# Fitting a nanobody to an acidic, partly nonpolar helical surface

The site in question mixed glutamates and aspartates with nonpolar leucine, valine, proline and methionine. A binder had to cover the nonpolar side chains without stripping water from carboxylates and leaving them unpartnered. The target was a bacterial noncanonical pyrimidine nucleotidase of the YjjG family, possibly a single domain of it. All structures and binding effects described here were predicted by a model, and none is an experimental finding.

Target sequence: MRKAILFDLDDTLLDFHRSERDAIKKTLSSFGINADDTMMEYYSRVNDSQWKLLEKGELTRDQVLTRRFEIFYAGIGKPGIDPDETWRRYEHNLSESWYYIGGAEELLSEMCRDYELYIVSNGTASVQDGRIAASGIGKYFKDIFISQRIGFNKPDKRFFDAVFERLDGLARSEALIIGDSLSSDIKGGKNAGIATLWYNPHNGRADGDIQPDYEVTSLDMIPVVAEMFFDGKSE

Starting nanobody: QVQLAESGGGLVQPGGSLRLSCSASGGSLRIYNMGWYRQAPGKQRELVASIYMRSSRYTNYADSVKGRFTISRDNVEKRVYLEMNNLKPEDTAVYYCNALAVKANYWGQGTQVTVSS

Here is the predicted structure of the unmutated complex.
């Protein structure tokens, strides 16, 4: 029996919110705007809102890239700045920024000995490739699946269909998806018939129809849950 | 069924130390995680510390005890220890051993720890 773990990248293993703040501050500075905390939090809310529409199938990735800056600039009274030039600079800056979630690298260094590890991420391939290369995180993983390269996004079942097609006879019952996002990772895992472990460090509520199979509030509990899950499959 | 036996509680003065012990017996169930929870009167049971039985590297501590308490394990004997140093009145509680197996959490009967001058 194989033991495969599909890890979300952003806000599970790498601190996306911190990189997002760094990248937007640097980008806006290059247009002469000195972003304060309020402005950076506004961008973060706009960015999240657009990616959530993509998850629902209401926007394409290209629309997300441009629309977030159209909305953002309108909201801060700067509608004359080119949103396309902005997202190109922003994605370059984001591709250079990485911070591990505390304990994530140590976890991966041990888990890669017992499990097949894979990254499953929504995002722009050049951004995620840059962050994976710079951080060195890729050395723990057997393969990396990024939605831009796949052509579908989490939580769409077709993203996972493409992933499993590449994984050479891996059964859905032999896989566990781990991520922080109910609407992307947990819903995606359920759509694909994969066991789900929600990483919930902020004690949010699993509400509505999206109920994870397992939940942890600390990365340190992941080895416990993974061992239990896979032992239950072999018995 | 798994049965848990705690020992080592008692009365100590502030700044003192205690060592709790818990052993798991009964049955052949695989134990994945062991640890300690505590419950003060009128409060909910809360995690104190836990440890992954396969690797001592993976421990989890309540913020209120970090740096003062240390959990350790003997996986062969299915036993855990909690070294409690620099004890404070707010550590006063019944301490319960917990063991996590595939289908259930198992709980000890509890041991009283009282920190009072």
């Amino acid at each position: 029996m194989r033991k495969a773990i599909l890890f979300d990248l952003d806000d599970t293993l790498l601190d996306f919110h911190r990189s997002e703040r760094d990248a937007i501050k640097k980008t806006l500075s290059s247009f002469g705007i000195n972003a304060d905390d309020t402005m950076m939090e506004y961008y973060s809310r706009v960015n999240d809102s657009q990616w959530k529409l993509l998850e629902k199938g209401e926007l394409t990735r290209d629309q997300v890239l441009t629309r977030r800056f159209e909305i953002f600039y309108a909201g801060i009274g700067k509608p004359g700045i080119d949103p396309d030039e902005t997202w190109r600079r922003y994605e370059h800056n984001l591709s250079e920024s990485w911070y591990y979630i505390g304990g994530a690298e140590e976890l991966l260094s041990e888990m890669c000995r017992d499990y097949e590890l894979y990254i499953v991420s929504n995002g722009t391939a050049s951004v995620q490739d840059g962050r994976i290369a710079a951080s060195g995180i890729g050395k723990y993983f057997k393969d990396i699946f990024i939605s831009q390269r796949i052509g579908f996004n989490k939580p769409d079942k077709r993203f996972f269909d493409a992933v499993f097609e590449r994984l050479d006879g891996l059964a859905r019952s032999e896989a566990l998806i781990i991520g922080d996002s109910l609407s992307s990772d947990i819903k995606g895992g359920k759509n694909a018939g994969i066991a789900t472990l929600w990483y919930n460090p902020h004690n949010g509520r699993a509400d509505g129809d999206i109920q994870p199979d397992y939940e942890v509030t600390s990365l340190d509990m992941i080895p416990v849950v993974a061992e239990m899950f896979f032992d239950g499959k072999s018995e | 069924q798994v049965q848990l036996a705690e020992s080592g509680g008692g009365l100590v003065q502030p700044g003192g130390s205690l060592r709790l012990s818990c052993s798991a017996s009964g049955g052949s169930l695989r134990i994945y995680n062991m640890g300690w929870y505590r419950q003060a009167p009128g409060k909910q049971r809360e995690l104190v510390a836990s440890i992954y039985m396969r690797s001592s590297r993976y421990t989890n501590y309540a913020d209120s005890v970090k740096g003062r308490f240390t959990i350790s394990r003997d996986n062969v004997e299915k036993r855990v220890y909690l070294e409690m140093n620099n004890l404070k009145p707010e550590d006063t509680a019944v301490y319960y051993c917990n063991a996590l197996a595939v289908k259930a959490n198992y709980w000890g009967q509890g041991t009283q720890v009282t920190v009072s001058s």

Numbering runs sequentially along each chain, with no antibody scheme. Each candidate carried one replacement in the nanobody and was compared with the baseline, the best design up to that point.

## CDR1 and CDR2 against the carboxylates

The first candidate changed Tyr32 to Ser in CDR1. The tyrosine had packed against the target's Glu227, Met228 and Asp231 and hydrogen-bonded to Asp231. Predicted affinity fell sharply, and no reliable binding arrangement emerged. Serine retains a hydroxyl, but was probably too short to reach the aspartate or replace the ring's surface.

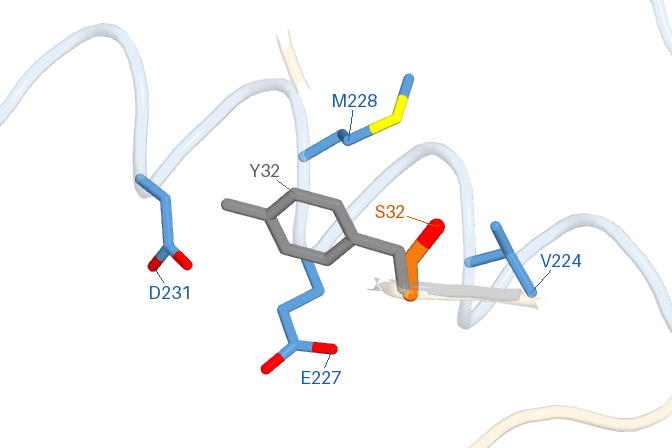
Tyr32 to Ser, overlaid on the earlier pose near Glu227, Met228 and Asp231, with the old side chain gray, the new one orange and target residues blue. Each close-up shows one of several predicted models, with close polar atoms joined by dashes; the discussion ignores those that don't recur across predictions.

Changing Tyr32 to Met put a flexible, nonpolar chain where the ring had met those same target residues. The result was a large fall in predicted affinity, with no dependable pose. Methionine offers neither a flat face nor a hydrogen-bond donor, so greasy bulk alone seemed insufficient.

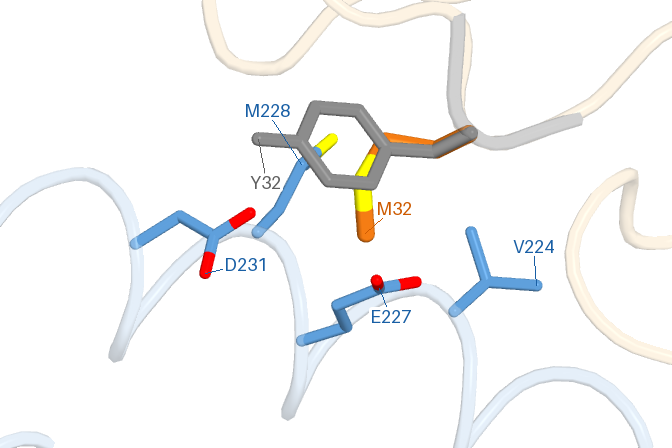
Tyr32 to Met, overlaid on the earlier pose beside Glu227, Met228 and Asp231.

Nearby, Arg30 formed salt bridges with the target's Glu227 and Asp231, and a candidate changed Arg30 to Phe. Predicted affinity dropped steeply. The nanobody could not be placed with confidence, plausibly because an uncharged ring left those carboxylates without a counterion.

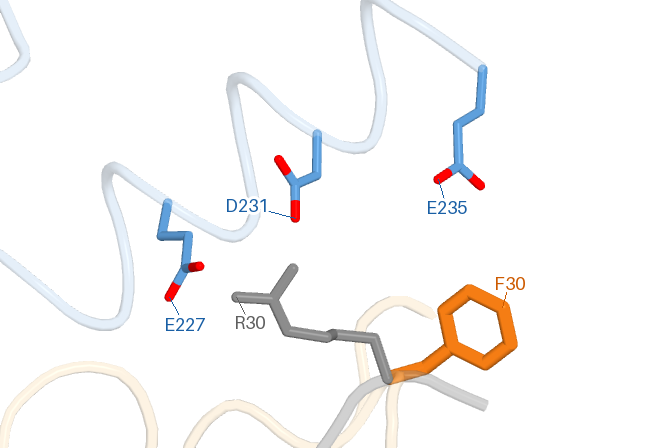
Arg30 to Phe, superposed on the earlier pose with Glu227, Asp231 and Glu235.

In CDR2, the replacement was Arg57 to His. The arginine had both lain against the target's Glu110 and formed a salt bridge with it. Predicted affinity fell far below the baseline, and the pose became uncertain. Histidine is shorter and mostly neutral at physiological pH, which probably cost the ion pair.

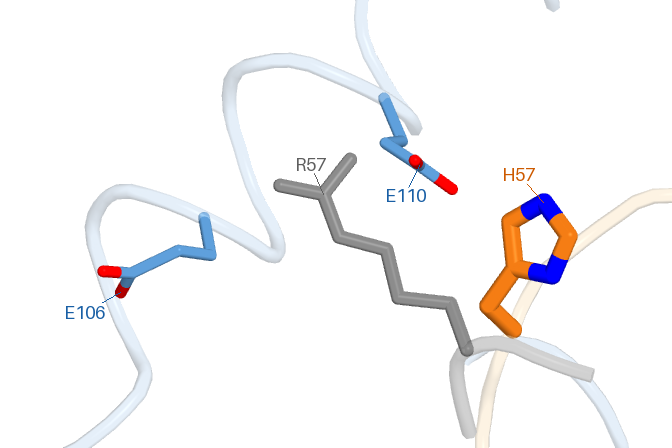
Arg57 to His, overlaid on the earlier pose near Glu106 and Glu110.

Arg30 to Lys altered the CDR1 residue that bridged Glu227 and Asp231. Predicted affinity rose, and this candidate became the baseline. Lysine kept the same salt bridges, consistent with a need for positive charge here. The contacts did not explain its advantage over arginine.

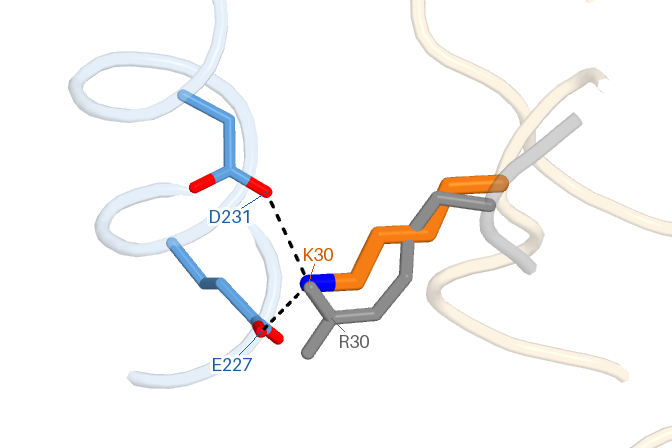
Arg30 to Lys, with the target's Glu227 and Asp231.

## The nonpolar patch and its acidic rim

Asn33 of CDR1 rested on the target's Met221 and Val224. When a candidate changed Asn33 to Tyr, predicted affinity fell heavily and no convincing complex was found. A ring can suit such nonpolar neighbours, but this one may have been too large for the space.

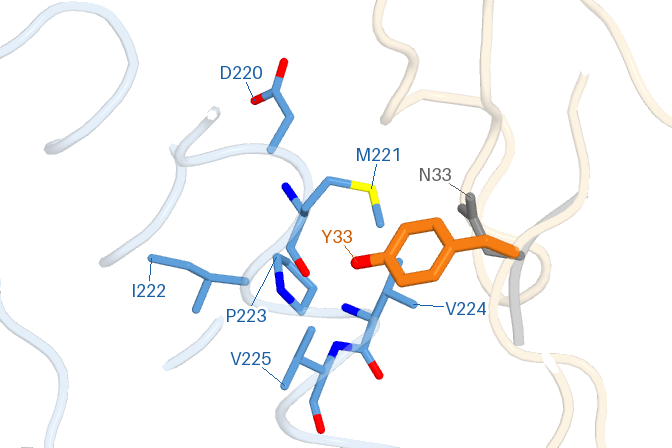
Asn33 to Tyr, laid onto the earlier pose beside the target stretch from Asp220 to Val225.

Tyr58 to Asn concerned a CDR2 ring that packed on the target's Leu107, Glu110, Asp220 and Pro223 and hydrogen-bonded to Glu110. A large fall in predicted affinity followed, without a trustworthy pose. Asparagine can form hydrogen bonds, but its small amide probably could not cover the leucine and proline.

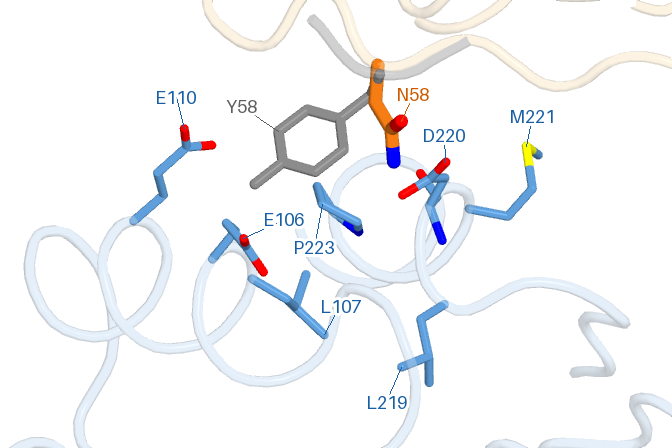
Tyr58 to Asn, overlaid on the earlier pose, with Leu107, Glu110, Asp220 and Pro223 among the residues drawn.

Next door, Arg57 to Tyr exchanged the salt-bridge partner of the target's Glu110 for an aromatic alcohol. Predicted affinity plunged, and the docking was unreliable. Together with the histidine result, this suggested that a polar ring could not stand in for a long, positively charged chain.

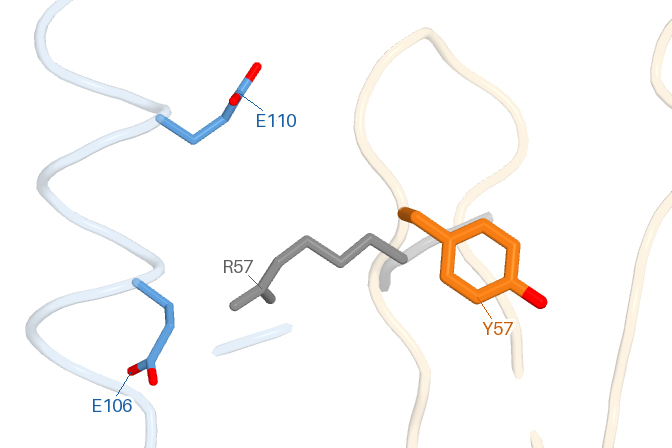
Arg57 to Tyr, shown with Glu106 and Glu110.

Tyr58 to Phe removed only the hydroxyl that bonded to Glu110, leaving the ring that covered Leu107 and Pro223. This time predicted affinity rose, and the replacement joined Lys30 in the baseline. Phenylalanine kept the tyrosine's packing partners and added the target's Glu106, although the nanobody's Tyr52 lost its hydrogen bond to the Pro223 backbone. The ring therefore seemed to be the useful part, and may have settled more comfortably without a hydroxyl to accommodate.

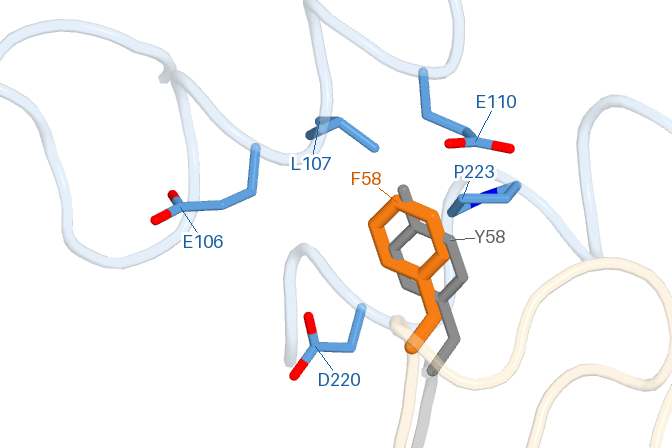
Tyr58 to Phe, among Glu106, Leu107, Glu110, Asp220 and Pro223.

## CDR3 and CDR1 around Met228

In CDR3, a candidate changed Leu100 to Asp, at a residue that had packed against the target's Met228. Predicted affinity fell a long way. The nanobody adopted a different pose, in which the aspartate formed a salt bridge with the target's Arg45. At the original site, a carboxylate would probably have been unwelcome against methionine and near so many acids.

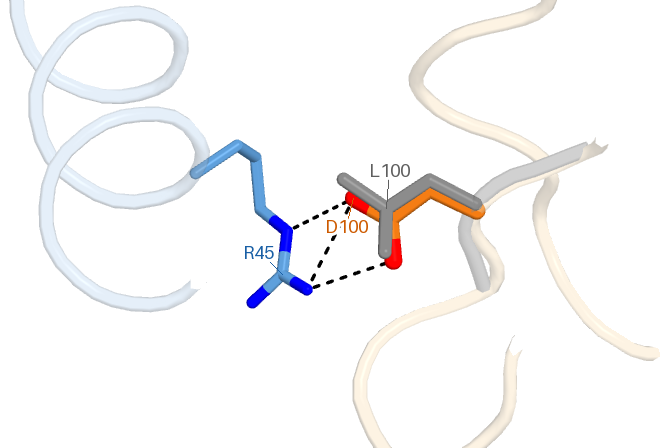
Leu100 to Asp near the target's Arg45, with the old binder laid onto the new pose.

Lys30 to Tyr returned to the CDR1 position paired with Glu227 and Asp231. Predicted affinity sank far below the baseline, and no credible pose remained. Tyrosine's hydroxyl evidently could not substitute for charge, since both aromatic residues tried here fared much worse than the basic ones.

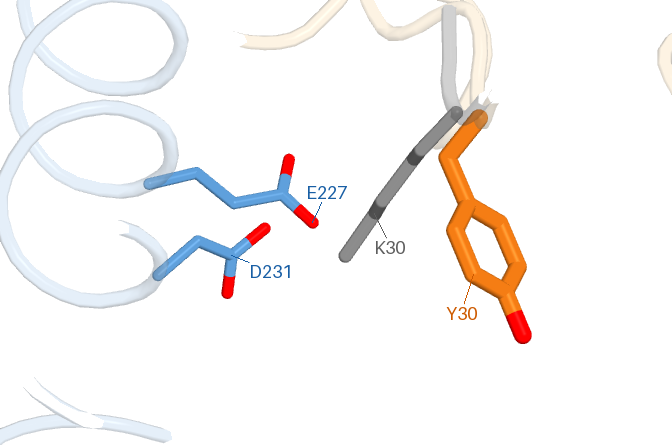
Lys30 to Tyr, superposed on the earlier pose with Glu227 and Asp231.

Val102 to Leu lengthened a CDR3 side chain that had made no consistent contact with the target. Predicted affinity rose, and Leu102 was carried forward. It packed on the target's Met228 and Gly232, while the nanobody's framework residue Asn60 gained contact with Met221. The extra carbon probably brought a nonpolar tip within reach of the helix, where glycine's lack of a side chain allows close approach.

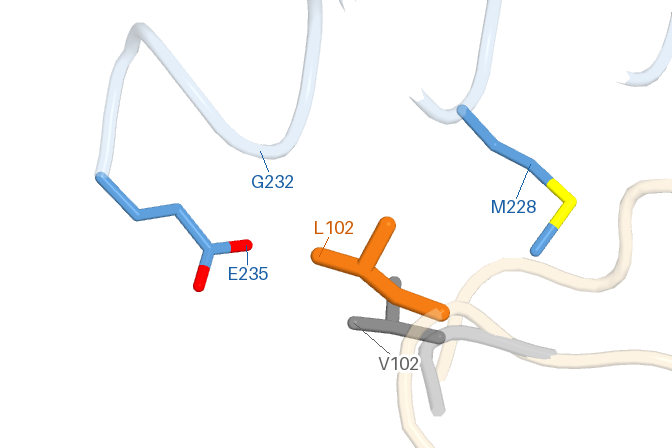
Val102 to Leu, with Met228, Gly232 and Glu235.

The neighbouring alanine only grazed Met228. With Ala101 to Thr, predicted affinity was essentially unchanged, and the baseline stood. Threonine also just brushed the methionine, while the nanobody's Leu102 lost contact with Gly232. This position seemed too peripheral for a slightly larger side chain to matter much.

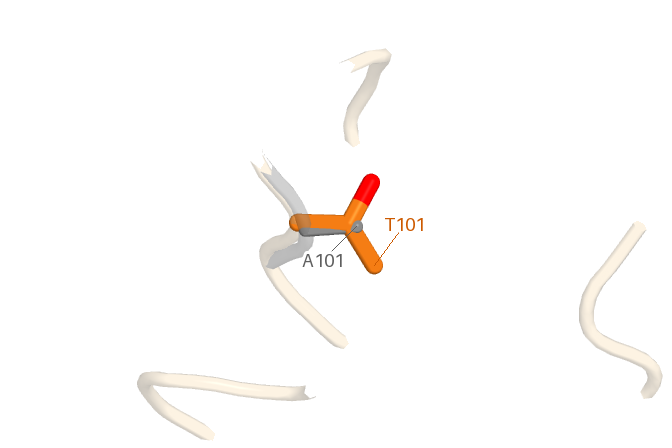
Ala101 to Thr, with no target residue near enough to be drawn.

Leu102 to Pro changed the residue now lying on Met228 and Gly232. Predicted affinity fell, and the leucine stayed. Proline, like the original valine, made no lasting contact with the target. Its side chain curls back onto the backbone, so it probably lacked the reach, and it may also have constrained the loop.

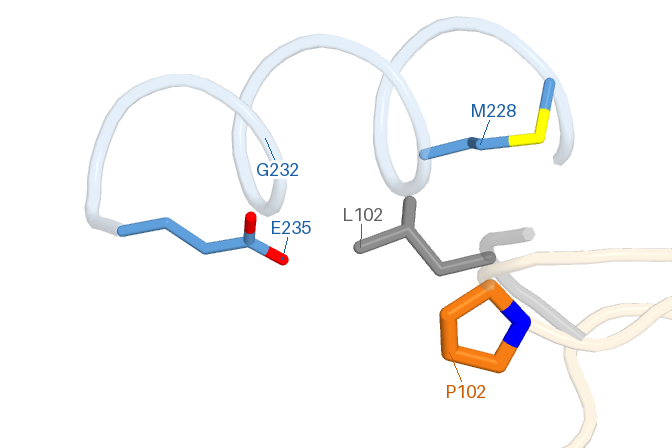
Leu102 to Pro, beside Met228, Gly232 and Glu235.

Tyr32 to Gln placed an amide where the CDR1 ring packed on Glu227, Met228 and Asp231 and donated a hydrogen bond to Asp231. Predicted affinity fell drastically, leaving no well-defined pose. Glutamine can donate such a bond, but like serine and methionine it lacks a broad, rigid face. No other aromatic residue was tried here, so the contributions of ring and hydroxyl were not separated.

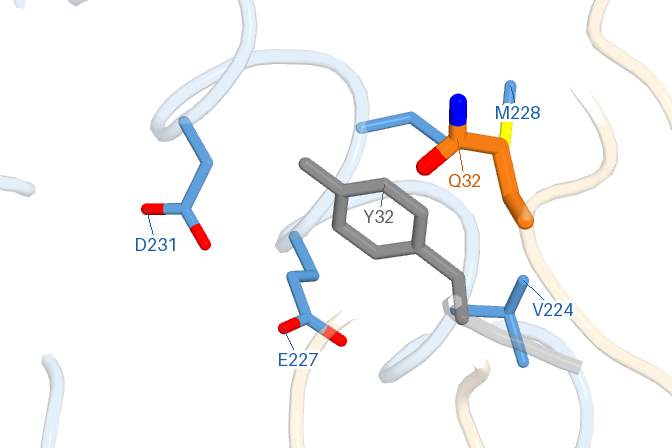
Tyr32 to Gln, overlaid on the earlier pose near Val224, Glu227, Met228 and Asp231.

## The whole interface

The best design combined Arg30 to Lys, Tyr58 to Phe and Val102 to Leu. Its predicted affinity was far above that of the starting nanobody, and its interface was modelled with confidence.

Final nanobody: QVQLAESGGGLVQPGGSLRLSCSASGGSLKIYNMGWYRQAPGKQRELVASIYMRSSRFTNYADSVKGRFTISRDNVEKRVYLEMNNLKPEDTAVYYCNALALKANYWGQGTQVTVSS

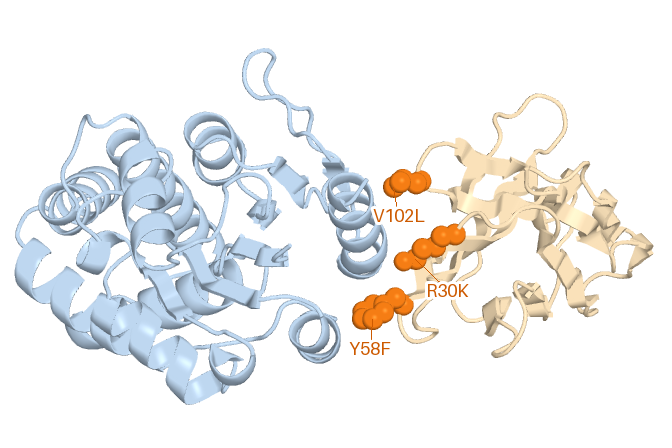
The final complex, with the target pale blue, the nanobody pale orange and the side chains that differ from the start as orange spheres.

The predictions favored long, positive side chains opposite the target's acids: lysine at binder position 30 for Glu227 and Asp231, and arginine at 57 for Glu110. The binder's Arg54 also paired with Asp114, and its Tyr52 packed on Pro223 and Val224 while bonding to Glu227, but neither was varied.

For packing, the predictions favored tyrosine at 32 against Glu227, Met228 and Asp231, and phenylalanine at 58 over Leu107 and Pro223. Leucines at 100 and 102 suited Met228, and the compact Asn33 suited Val224, while position 101 tolerated either alanine or threonine.

The changes they disfavored were rings in place of the charges at 30 and 57, loss of the rings at 32 and 58, a bulky residue at 33, an acid at 100, and a side chain at 102 too short to reach the helix.